# Side chains at the interface of a minibinder and a rhodanese domain

The target was a rhodanese domain-containing protein from Campylobacterales. Its binding site combined a loop rich in aromatic residues and glycine with a neighboring helix of mixed hydrophobic and charged residues, bordered by the start of the chain.

Target sequence: MLDLGALKSLSTEEFEQKQAEGFAVIDVRRNDEWEQYGIIEGSHKITFFDESGGYDIDKFLAAFSKIVTSKEQPFILVCAHARRTKSIGEFMSLKLNYENIYELEGGINWGWIDKGYQTINP

Starting minibinder, 70 residues: SEEERRMRANMEFLAFLVERFIARGRYERRGVEFLIFLAREWLAQHGEESRRARRILRTLEEIQAEVDRQ

In silico complex, binder last:
């Protein structure tokens, strides 16, 4: 059985609890997605994949490490439907040794907006 | 150099995802399409001369062809 590393999927209610505990929320979507759908209040906006599917791990980590400063510090990744965050989270766990990685189940679209929770303009 | 470091870090991410995809043993169409997209972007950003990236892309294209026959 292939190990998914330390990435854990949070229900919406668990997400709220963890954010209230001070877990950093990292929204990895693009600017156009933030403008169209809003963000969860308190999210840090750090794009991972650009519009053409481009990515730059060092650029992402440079911004990310200003927010999450140790391998033990917990954080929550958010994307539109929790597909990008699985790939990103597995990599950060298994290759970069982050120990406490979470994602929002269903992403912001299915796990937040569709359930009637509010977003704010970025 | 910083550009070479960036190239290697981005390759590590791509190779990791491809290795995990192959190890799962079930080849979903959306999964292979996503990885081909990422491999092509890597080549566009860092140069088509990379033998490793081209081998990854060829492997993924062969998997895609197999999925398409089913």
């Amino acid at each position: 059985m292939l190990d998914l590393g330390a990435l854990k999927s949070l229900s919406t209610e668990e997400f709220e609890q963890k954010q209230a505990e001070g877990f950093a929320v990292i929204d990895v979507r693009r600017n156009d997605e933030w403008e169209q759908y809003g963000i969860i209040e308190g999210s840090h906006k750090i794009t991972f994949f650009d519009e053409s599917g481009g990515y730059d791990i060092d650029k992402f980590l440079a911004a990310f490490s200003k927010i999450v400063t140790s391998k033990e510090q917990p954080f929550i990744l958010v994307c539109a439907h929790a597909r990008r965050t699985k790939s990103i989270g597995e990599f950060m766990s298994l290759k970069l040794n982050y120990e406490n990685i979470y994602e929002l189940e269903g992403g912001i679209n299915w796990g937040w907006i569709d359930k009637g929770y509010q977003t704010i303009n970025p | 150099s910083e550009e070479e470091r960036r190239m290697r870090a981005n390759m590590e991410f791509l190779a990791f995802l491809v290795e995990r995809f192959i190890a799962r043993g079930r080849y979903e169409r959306r999964g292979v399409e996503f990885l081909i997209f990422l491999a092509r972007e890597w080549l566009a950003q860092h140069g088509e001369e990379s033998r490793r990236a081209r081998r990854i892309l060829r492997t993924l294209e062969e998997i895609q062809a197999e999925v398409d026959r089913q």

The binder's first helix ran from the target loop around Tyr55, across the target helix bearing Glu90 and Phe91, to target Leu2. Its second helix lay mainly against the loop. Each candidate below was a single mutation of the binder, made on the best design so far and compared with it. All structures and effects on binding came from a computational model, and none was measured.

## The first helix and its polar and aromatic partners

The first candidate changed arginine 20 to serine. The arginine had rested against target Leu2 and Leu94, hydrogen-bonded to the backbone of target Asp3 and formed a salt bridge with target Glu90. With serine in place, predicted binding was far weaker than for the starting design. The model could not place the variant reliably, but serine was probably too short to reach these partners, and it had no charge to offer Glu90.

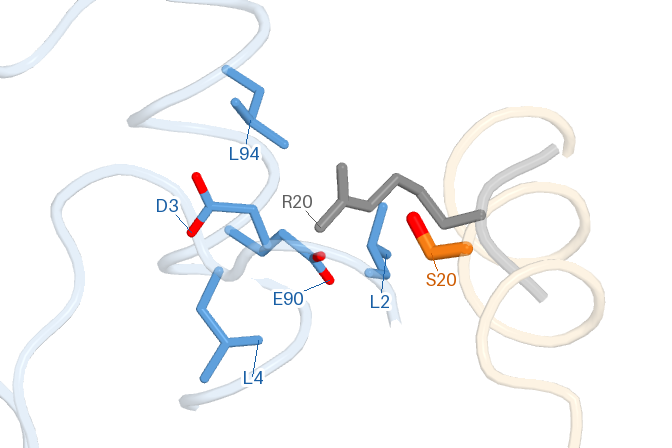
Arginine 20 (gray) to serine (orange), with target Leu2, Asp3, Glu90 and Leu94 in blue. Here and below, any dashes link polar atoms that lie close in one sampled model; the text counts only contacts that most of the models share.

Next came phenylalanine 13 to tryptophan. The phenyl ring had sat in a hydrophobic pocket formed by target Phe48, Phe49, Tyr55, Ile57 and Phe91. The mutation was expected to weaken binding. No dependable bound structure emerged, and a plausible reading is that the larger indole ring did not fit the pocket.

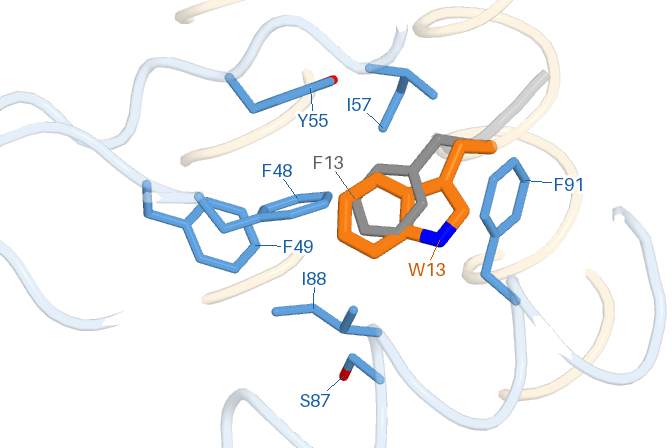
Phenylalanine 13 to tryptophan, overlaid on the earlier pose, with target Phe48, Phe49, Tyr55, Ile57 and Phe91.

Phenylalanine 13 to alanine replaced the same pocket-bound ring with a methyl group. With alanine installed, the design was predicted to be a far inferior binder. Its placement was uncertain, though losing the ring would probably leave the target's aromatic cluster with little to pack against.

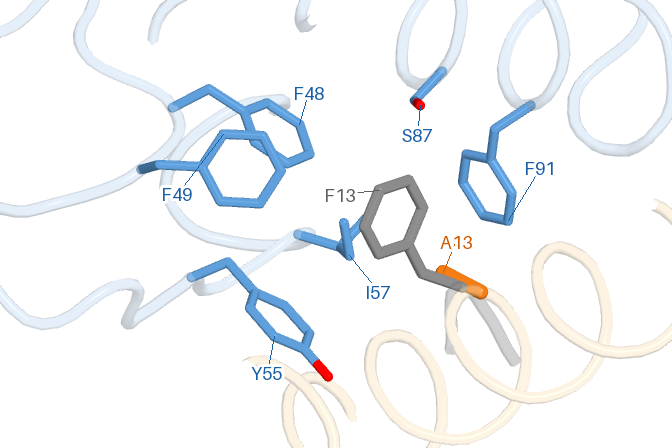
Phenylalanine 13 to alanine, overlaid on the earlier pose, with target Phe48, Phe49, Tyr55, Ile57 and Phe91.

Arginine 6 to valine altered a residue that had lain against target Asp56 and formed a salt bridge with it. In the model, this variant seemed to bind much less strongly than the starting design. It had no clear binding position. Valine cannot pair with a carboxylate and is less suited to helices, and either property may have mattered.

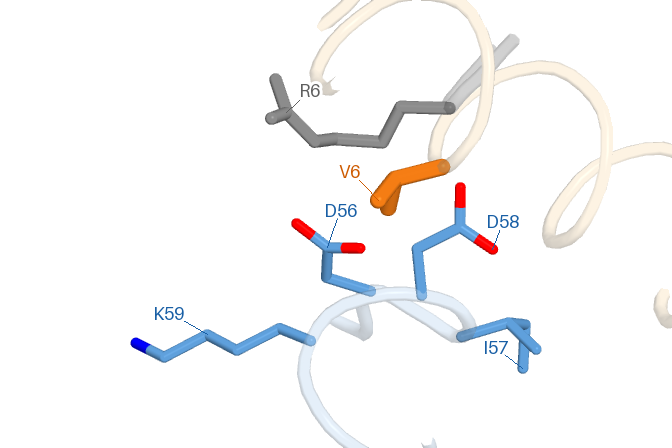
Arginine 6 to valine, overlaid on the earlier pose, with target Asp56, Ile57 and Asp58.

Glutamate 12 to alanine concerned the rim of the interface, where the glutamate had only grazed target Phe91 and Lys95. With alanine in place, computed binding was stronger, and this candidate became the best design so far. The alanine still brushed target Phe91, while binder Glu41 lost its contact with target Gly53. These contacts did not explain the gain, but a small, helix-favoring residue may have steadied the helix without crowding the target.

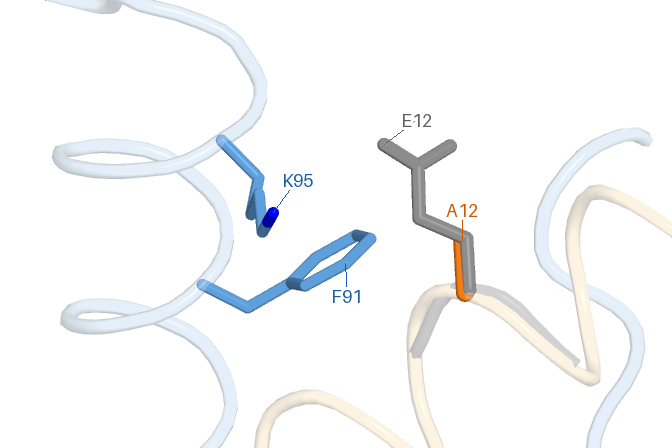
Glutamate 12 to alanine, with target Phe91 and Lys95.

On this Ala12 design, arginine 20 was changed to lysine. Here the arginine had hydrogen-bonded to the backbone of target Asp3, touched target Leu94 and paired closely with target Glu90. The mutation was expected to weaken binding greatly. The resulting complex was too uncertain to read. Positive charge alone was apparently insufficient, perhaps because arginine's flat guanidinium group can bridge a carboxylate and a backbone carbonyl more readily than lysine's amine.

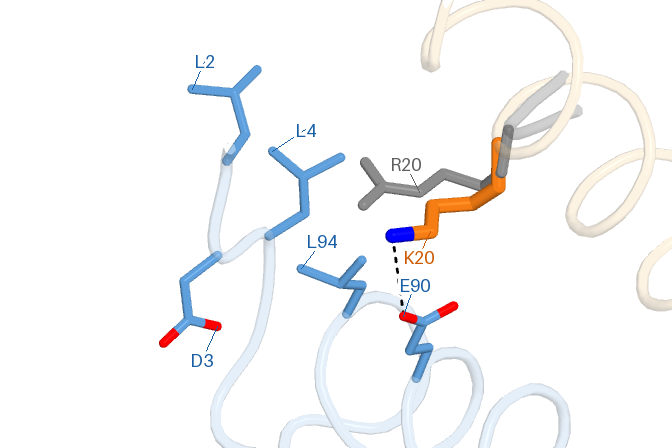
Arginine 20 to lysine, with target Leu2, Asp3, Glu90 and Leu94.

## Beside target Tyr55

Leucine 14 to asparagine changed a first-helix residue that had made only glancing contact with target Tyr55. With asparagine installed, the design was predicted to be a much poorer binder. The model did not settle on a bound arrangement. So faint a contact hardly accounted for the loss, and the leucine may instead have supported the binder's own fold, a poor role for a polar residue with low helix propensity.

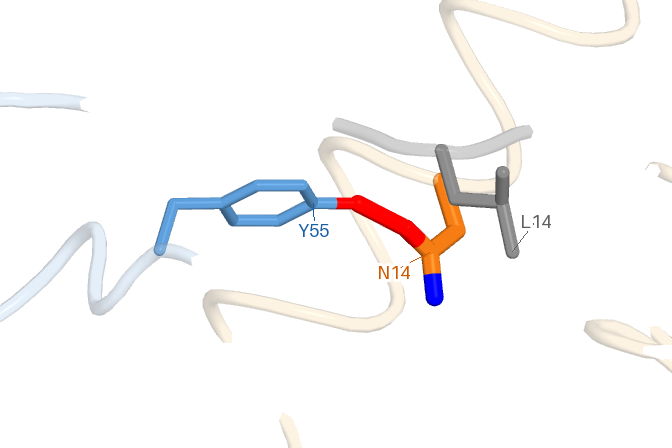
Leucine 14 to asparagine, with target Tyr55.

Tryptophan 42 to phenylalanine changed a second-helix residue that had likewise just skimmed target Tyr55. The modelled variant seemed to bind far more strongly than the best design so far, and Phe42 was carried forward with Ala12. The new ring touched target Tyr55 just as lightly, so direct contacts offered no explanation. A smaller aromatic group may have let the binder's helices settle more favorably around the loop.

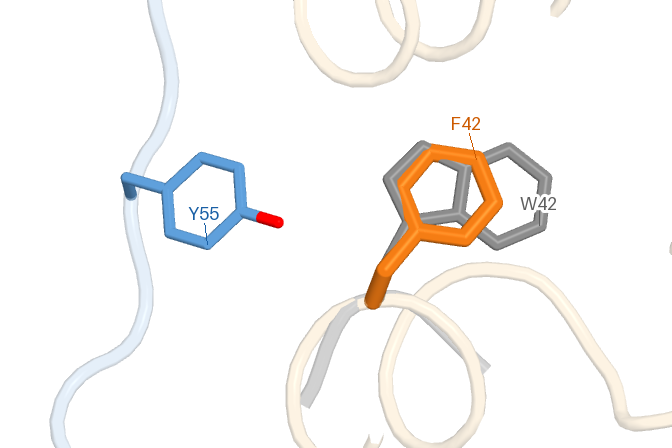
Tryptophan 42 to phenylalanine, with target Tyr55.

## The flanks of the aromatic pocket

Arginine 20 to tryptophan replaced a side chain that now formed a salt bridge with target Glu90 and leaned on target Leu94. With tryptophan in place, predicted binding was far weaker than for the best design so far. The indole packed against target Leu4, Glu90 and Leu94, but the salt bridge was gone, as was the one between binder Arg24 and target Glu90. Packing probably could not compensate for leaving that carboxylate unpaired.

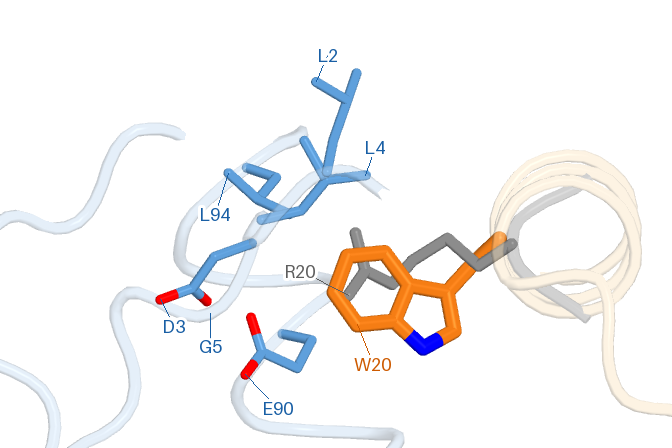
Arginine 20 to tryptophan, with target Leu4, Glu90 and Leu94.

Alanine 12 to tyrosine revisited the rim, where the methyl group had scarcely reached target Phe91. The mutation was expected to weaken binding sharply. Tyrosine lay against target Phe91 and Lys95, and binder Arg20 gained packing with target Glu90. However, binder Ala9 lost contact with target Ile57, and binder Glu41 with target Gly54. The bulky ring may have tilted the binder away from the loop, so that extra local contact came at a cost elsewhere.

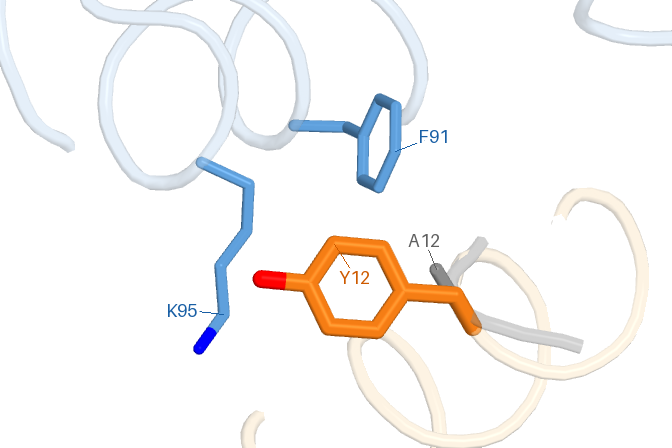
Alanine 12 to tyrosine, with target Phe91 and Lys95.

Arginine 6 to lysine exchanged one basic residue for another at the salt bridge with target Asp56. With lysine installed, the design was computed to be an inferior binder. Lysine kept both the packing and the salt bridge, so the contacts did not reveal the cause. Together with the valine result, this suggested that charge helped and that arginine's broader hydrogen-bonding group added something more.

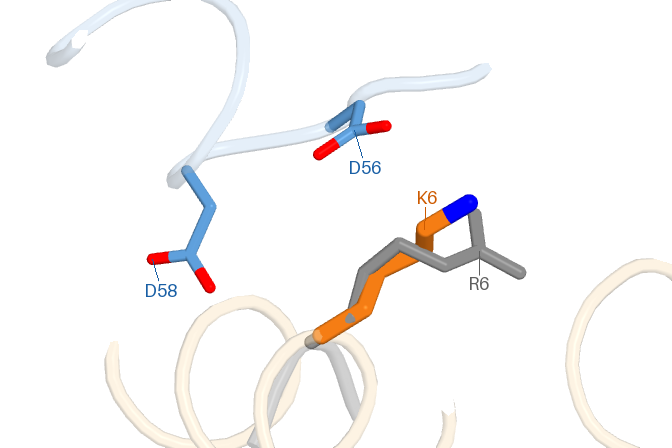
Arginine 6 to lysine, with target Asp56 and Asp58.

## The two ends of the second helix's contact face

Glutamate 41 to arginine reversed the charge of a residue lying along target Ser52, Gly53 and Gly54. In the model, this variant seemed to bind much less strongly than the best design so far. No trustworthy structure was obtained. Although the target loop is acidic, arginine may have been too long for this close approach to its backbone, or may have upset the binder's own charge pairing.

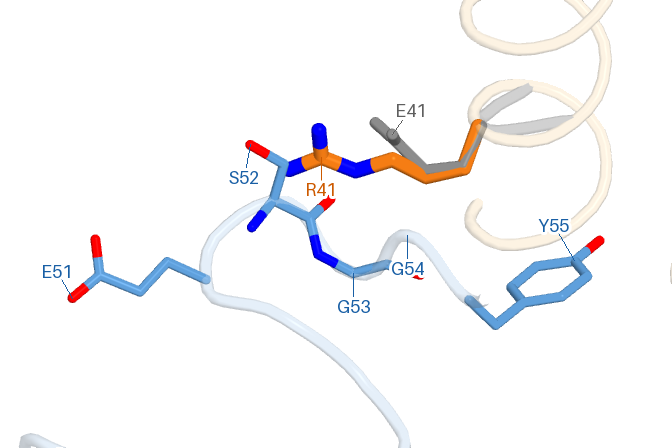
Glutamate 41 to arginine, overlaid on the earlier pose, with target Glu51, Ser52, Gly53 and Gly54.

Arginine 30 to isoleucine changed a residue that had rested against target Arg83, with the positive charges close together. With isoleucine in place, predicted binding was far weaker. The variant's position was unresolved, and the contacts left the result unexplained. Arginines can stack despite their like charges, so what looked like a repulsion may have been useful packing.

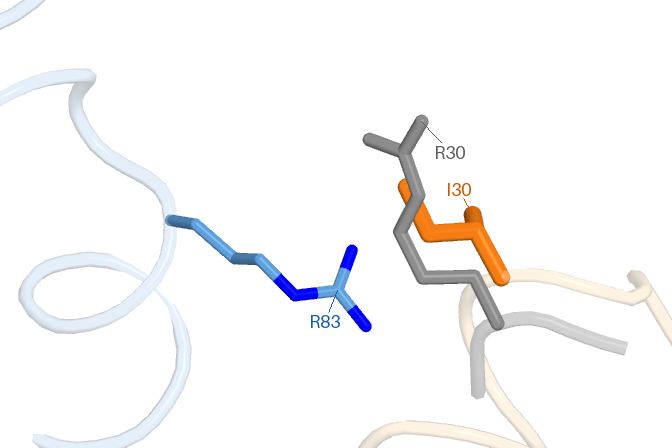
Arginine 30 to isoleucine, with target Arg83.

## The pocket and the adjoining backbone

Phenylalanine 13 to leucine put an aliphatic side chain where the ring had met target Phe48, Phe49, Tyr55, Ile57 and Phe91. The mutation was expected to weaken binding severely. The model gave no reliable picture of the complex. Hydrophobicity alone was probably not enough, since leucine lacks the reach and flat face with which a phenyl ring meets other aromatic residues.

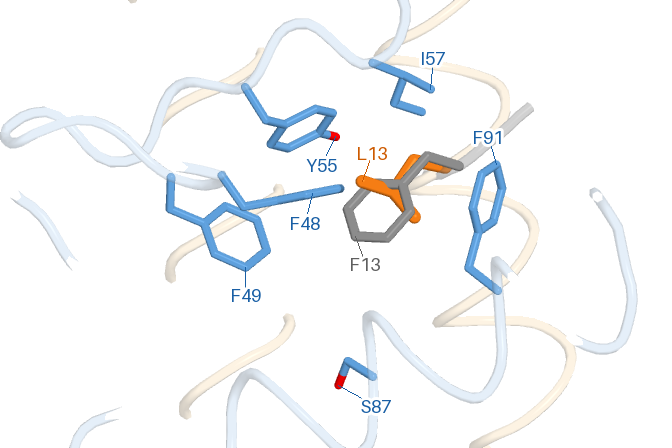
Phenylalanine 13 to leucine, with target Phe48, Phe49, Tyr55, Ile57 and Phe91.

Asparagine 10 to glutamate altered a first-helix residue that had touched target Tyr55 and hydrogen-bonded to the target backbone at Tyr55 and Ile57. With glutamate installed, the design was predicted to be a far inferior binder. It could not be positioned with any certainty. An amide both donates and accepts hydrogen bonds, whereas a carboxylate only accepts, so the longer glutamate probably failed to match this backbone. Its charge may also have been unwelcome near target Asp56.

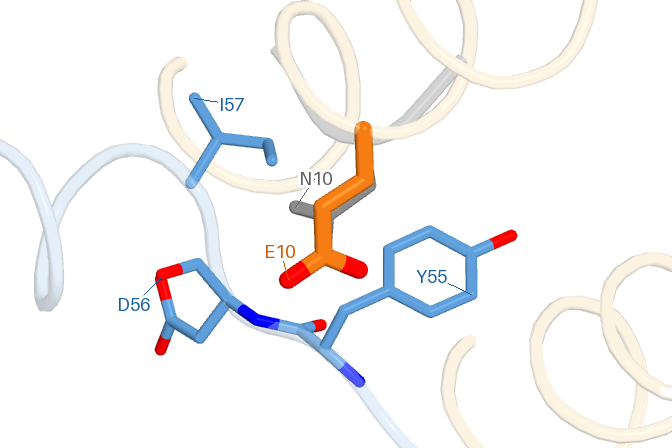
Asparagine 10 to glutamate, overlaid on the earlier pose, with target Tyr55, Asp56 and Ile57.

## Along the target loop from Phe48 to Tyr55

Phenylalanine 37 to arginine changed a second-helix ring that had covered target Ser52 and Gly53. The modelled variant seemed to bind more strongly than the best design so far, and Arg37 was kept alongside Ala12 and Phe42.

The arginine touched only target Ser52. Binder Leu38 gained contact with target Gly53 but lost its backbone hydrogen bond to target Tyr55, while binder Asn10 now bonded to that tyrosine through its own backbone. Binder Glu41 came near target Asp50, and binder Arg20 left target Leu94. No single shift explained the gain, but a flexible, positive side chain may have suited this polar, acidic loop better than a phenyl ring.

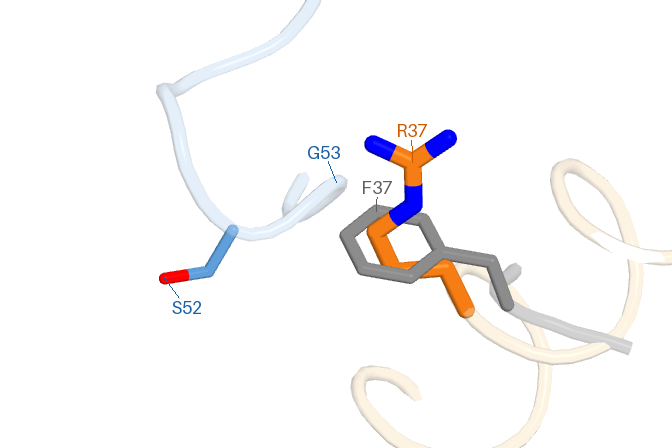
Phenylalanine 37 to arginine, with target Ser52 and Gly53.

Glutamate 41 to glutamine neutralized a residue that had lain on target Gly53 and Gly54, near the like charge of target Asp50. With glutamine in place, predicted binding was about the same, and the mutation was not kept. Glutamine touched target Ser52 as well as both glycines, while binder Arg20 lost contact with target Leu2. Given the arginine result, a side chain of this size seemed to matter more than a negative charge.

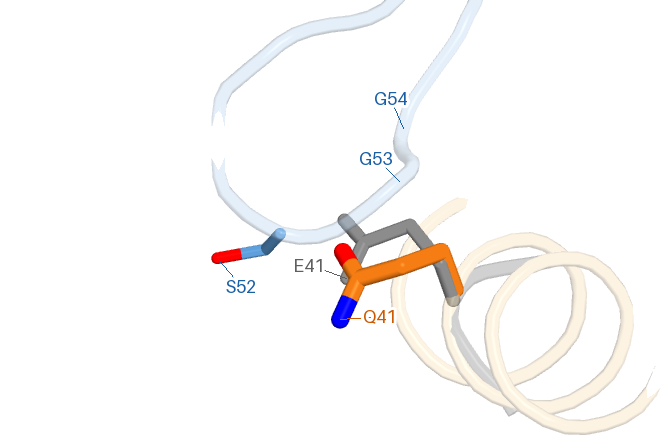
Glutamate 41 to glutamine, with target Ser52, Gly53 and Gly54.

Leucine 38 to methionine changed a side chain nestled against target Phe49, Gly53 and Tyr55. The mutation was expected to leave binding essentially as it was, and leucine stayed. Methionine retained both aromatic partners but not the glycine, and binder Glu2 came close to the like-charged target Asp58. Either hydrophobic chain could apparently cover these rings.

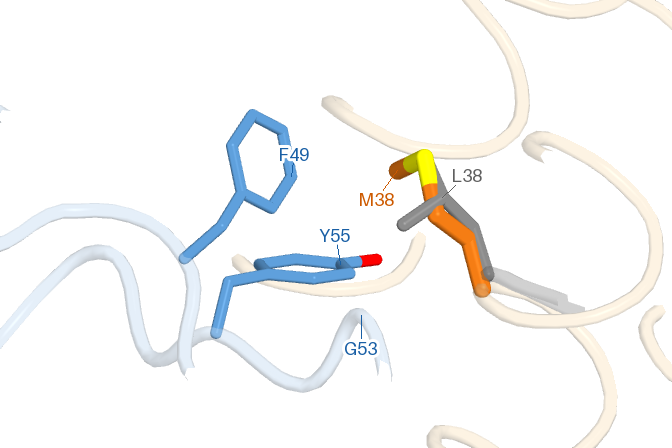
Leucine 38 to methionine, with target Phe49, Gly53 and Tyr55.

Phenylalanine 13 to valine returned to the ring held among target Phe48, Phe49, Tyr55, Ile57 and Phe91. With valine installed, the design was predicted to be a much poorer binder. Valine still met target Tyr55, Ile57 and Phe91 but no longer reached Phe48 or Phe49, and binder Arg20 gained packing with target Glu90. A partly empty pocket was the likely cause, in keeping with the alanine and leucine results.

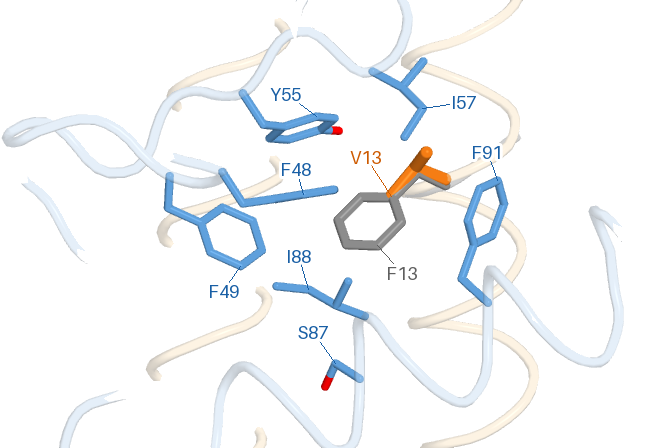
Phenylalanine 13 to valine, with target Phe48, Phe49, Tyr55, Ile57 and Phe91.

## The interface as a whole

The best design overall combined glutamate 12 to alanine, tryptophan 42 to phenylalanine and phenylalanine 37 to arginine. It was predicted to bind far better than the starting design, and its interface was modelled with confidence.

Its sequence: SEEERRMRANMAFLAFLVERFIARGRYERRGVEFLIRLAREFLAQHGEESRRARRILRTLEEIQAEVDRQ

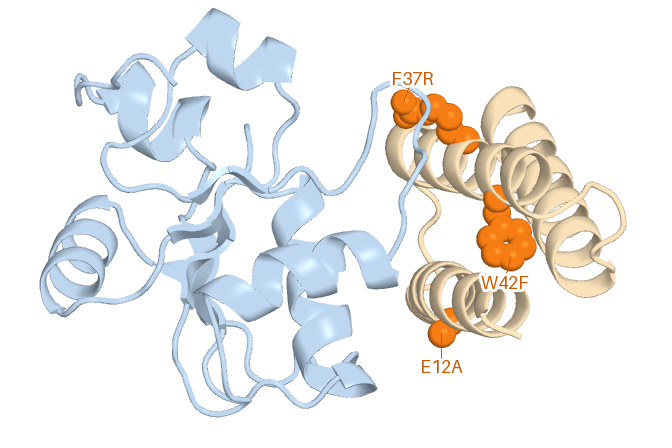
The final complex, with the target in pale blue, the binder in pale orange and side chains that differ from the start as orange spheres.

The predictions favored a binder anchored by Phe13 in the target's aromatic pocket, where both smaller and larger replacements did worse. Around it they favored specific polar groups on the binder: Asn10 against the target backbone at Tyr55 and Ile57, Arg6 against target Asp56, and Arg20 between target Glu90 and Asp3. Lysine matched neither arginine. On the binder's second helix, they favored arginine at 30 and 37, leucine or methionine at 38, and glutamate or glutamine at 41.

The predicted gains came at the margins of the contact surface, from a small residue at binder position 12, a smaller aromatic ring at 42 and a basic residue at 37. The changes to avoid were replacing the anchoring ring or the polar residues at 6, 10 and 20, adding bulk at 12, placing arginine at 41, and giving up Leu14 or Arg30 merely because their contacts with the target looked slight or unfavorable.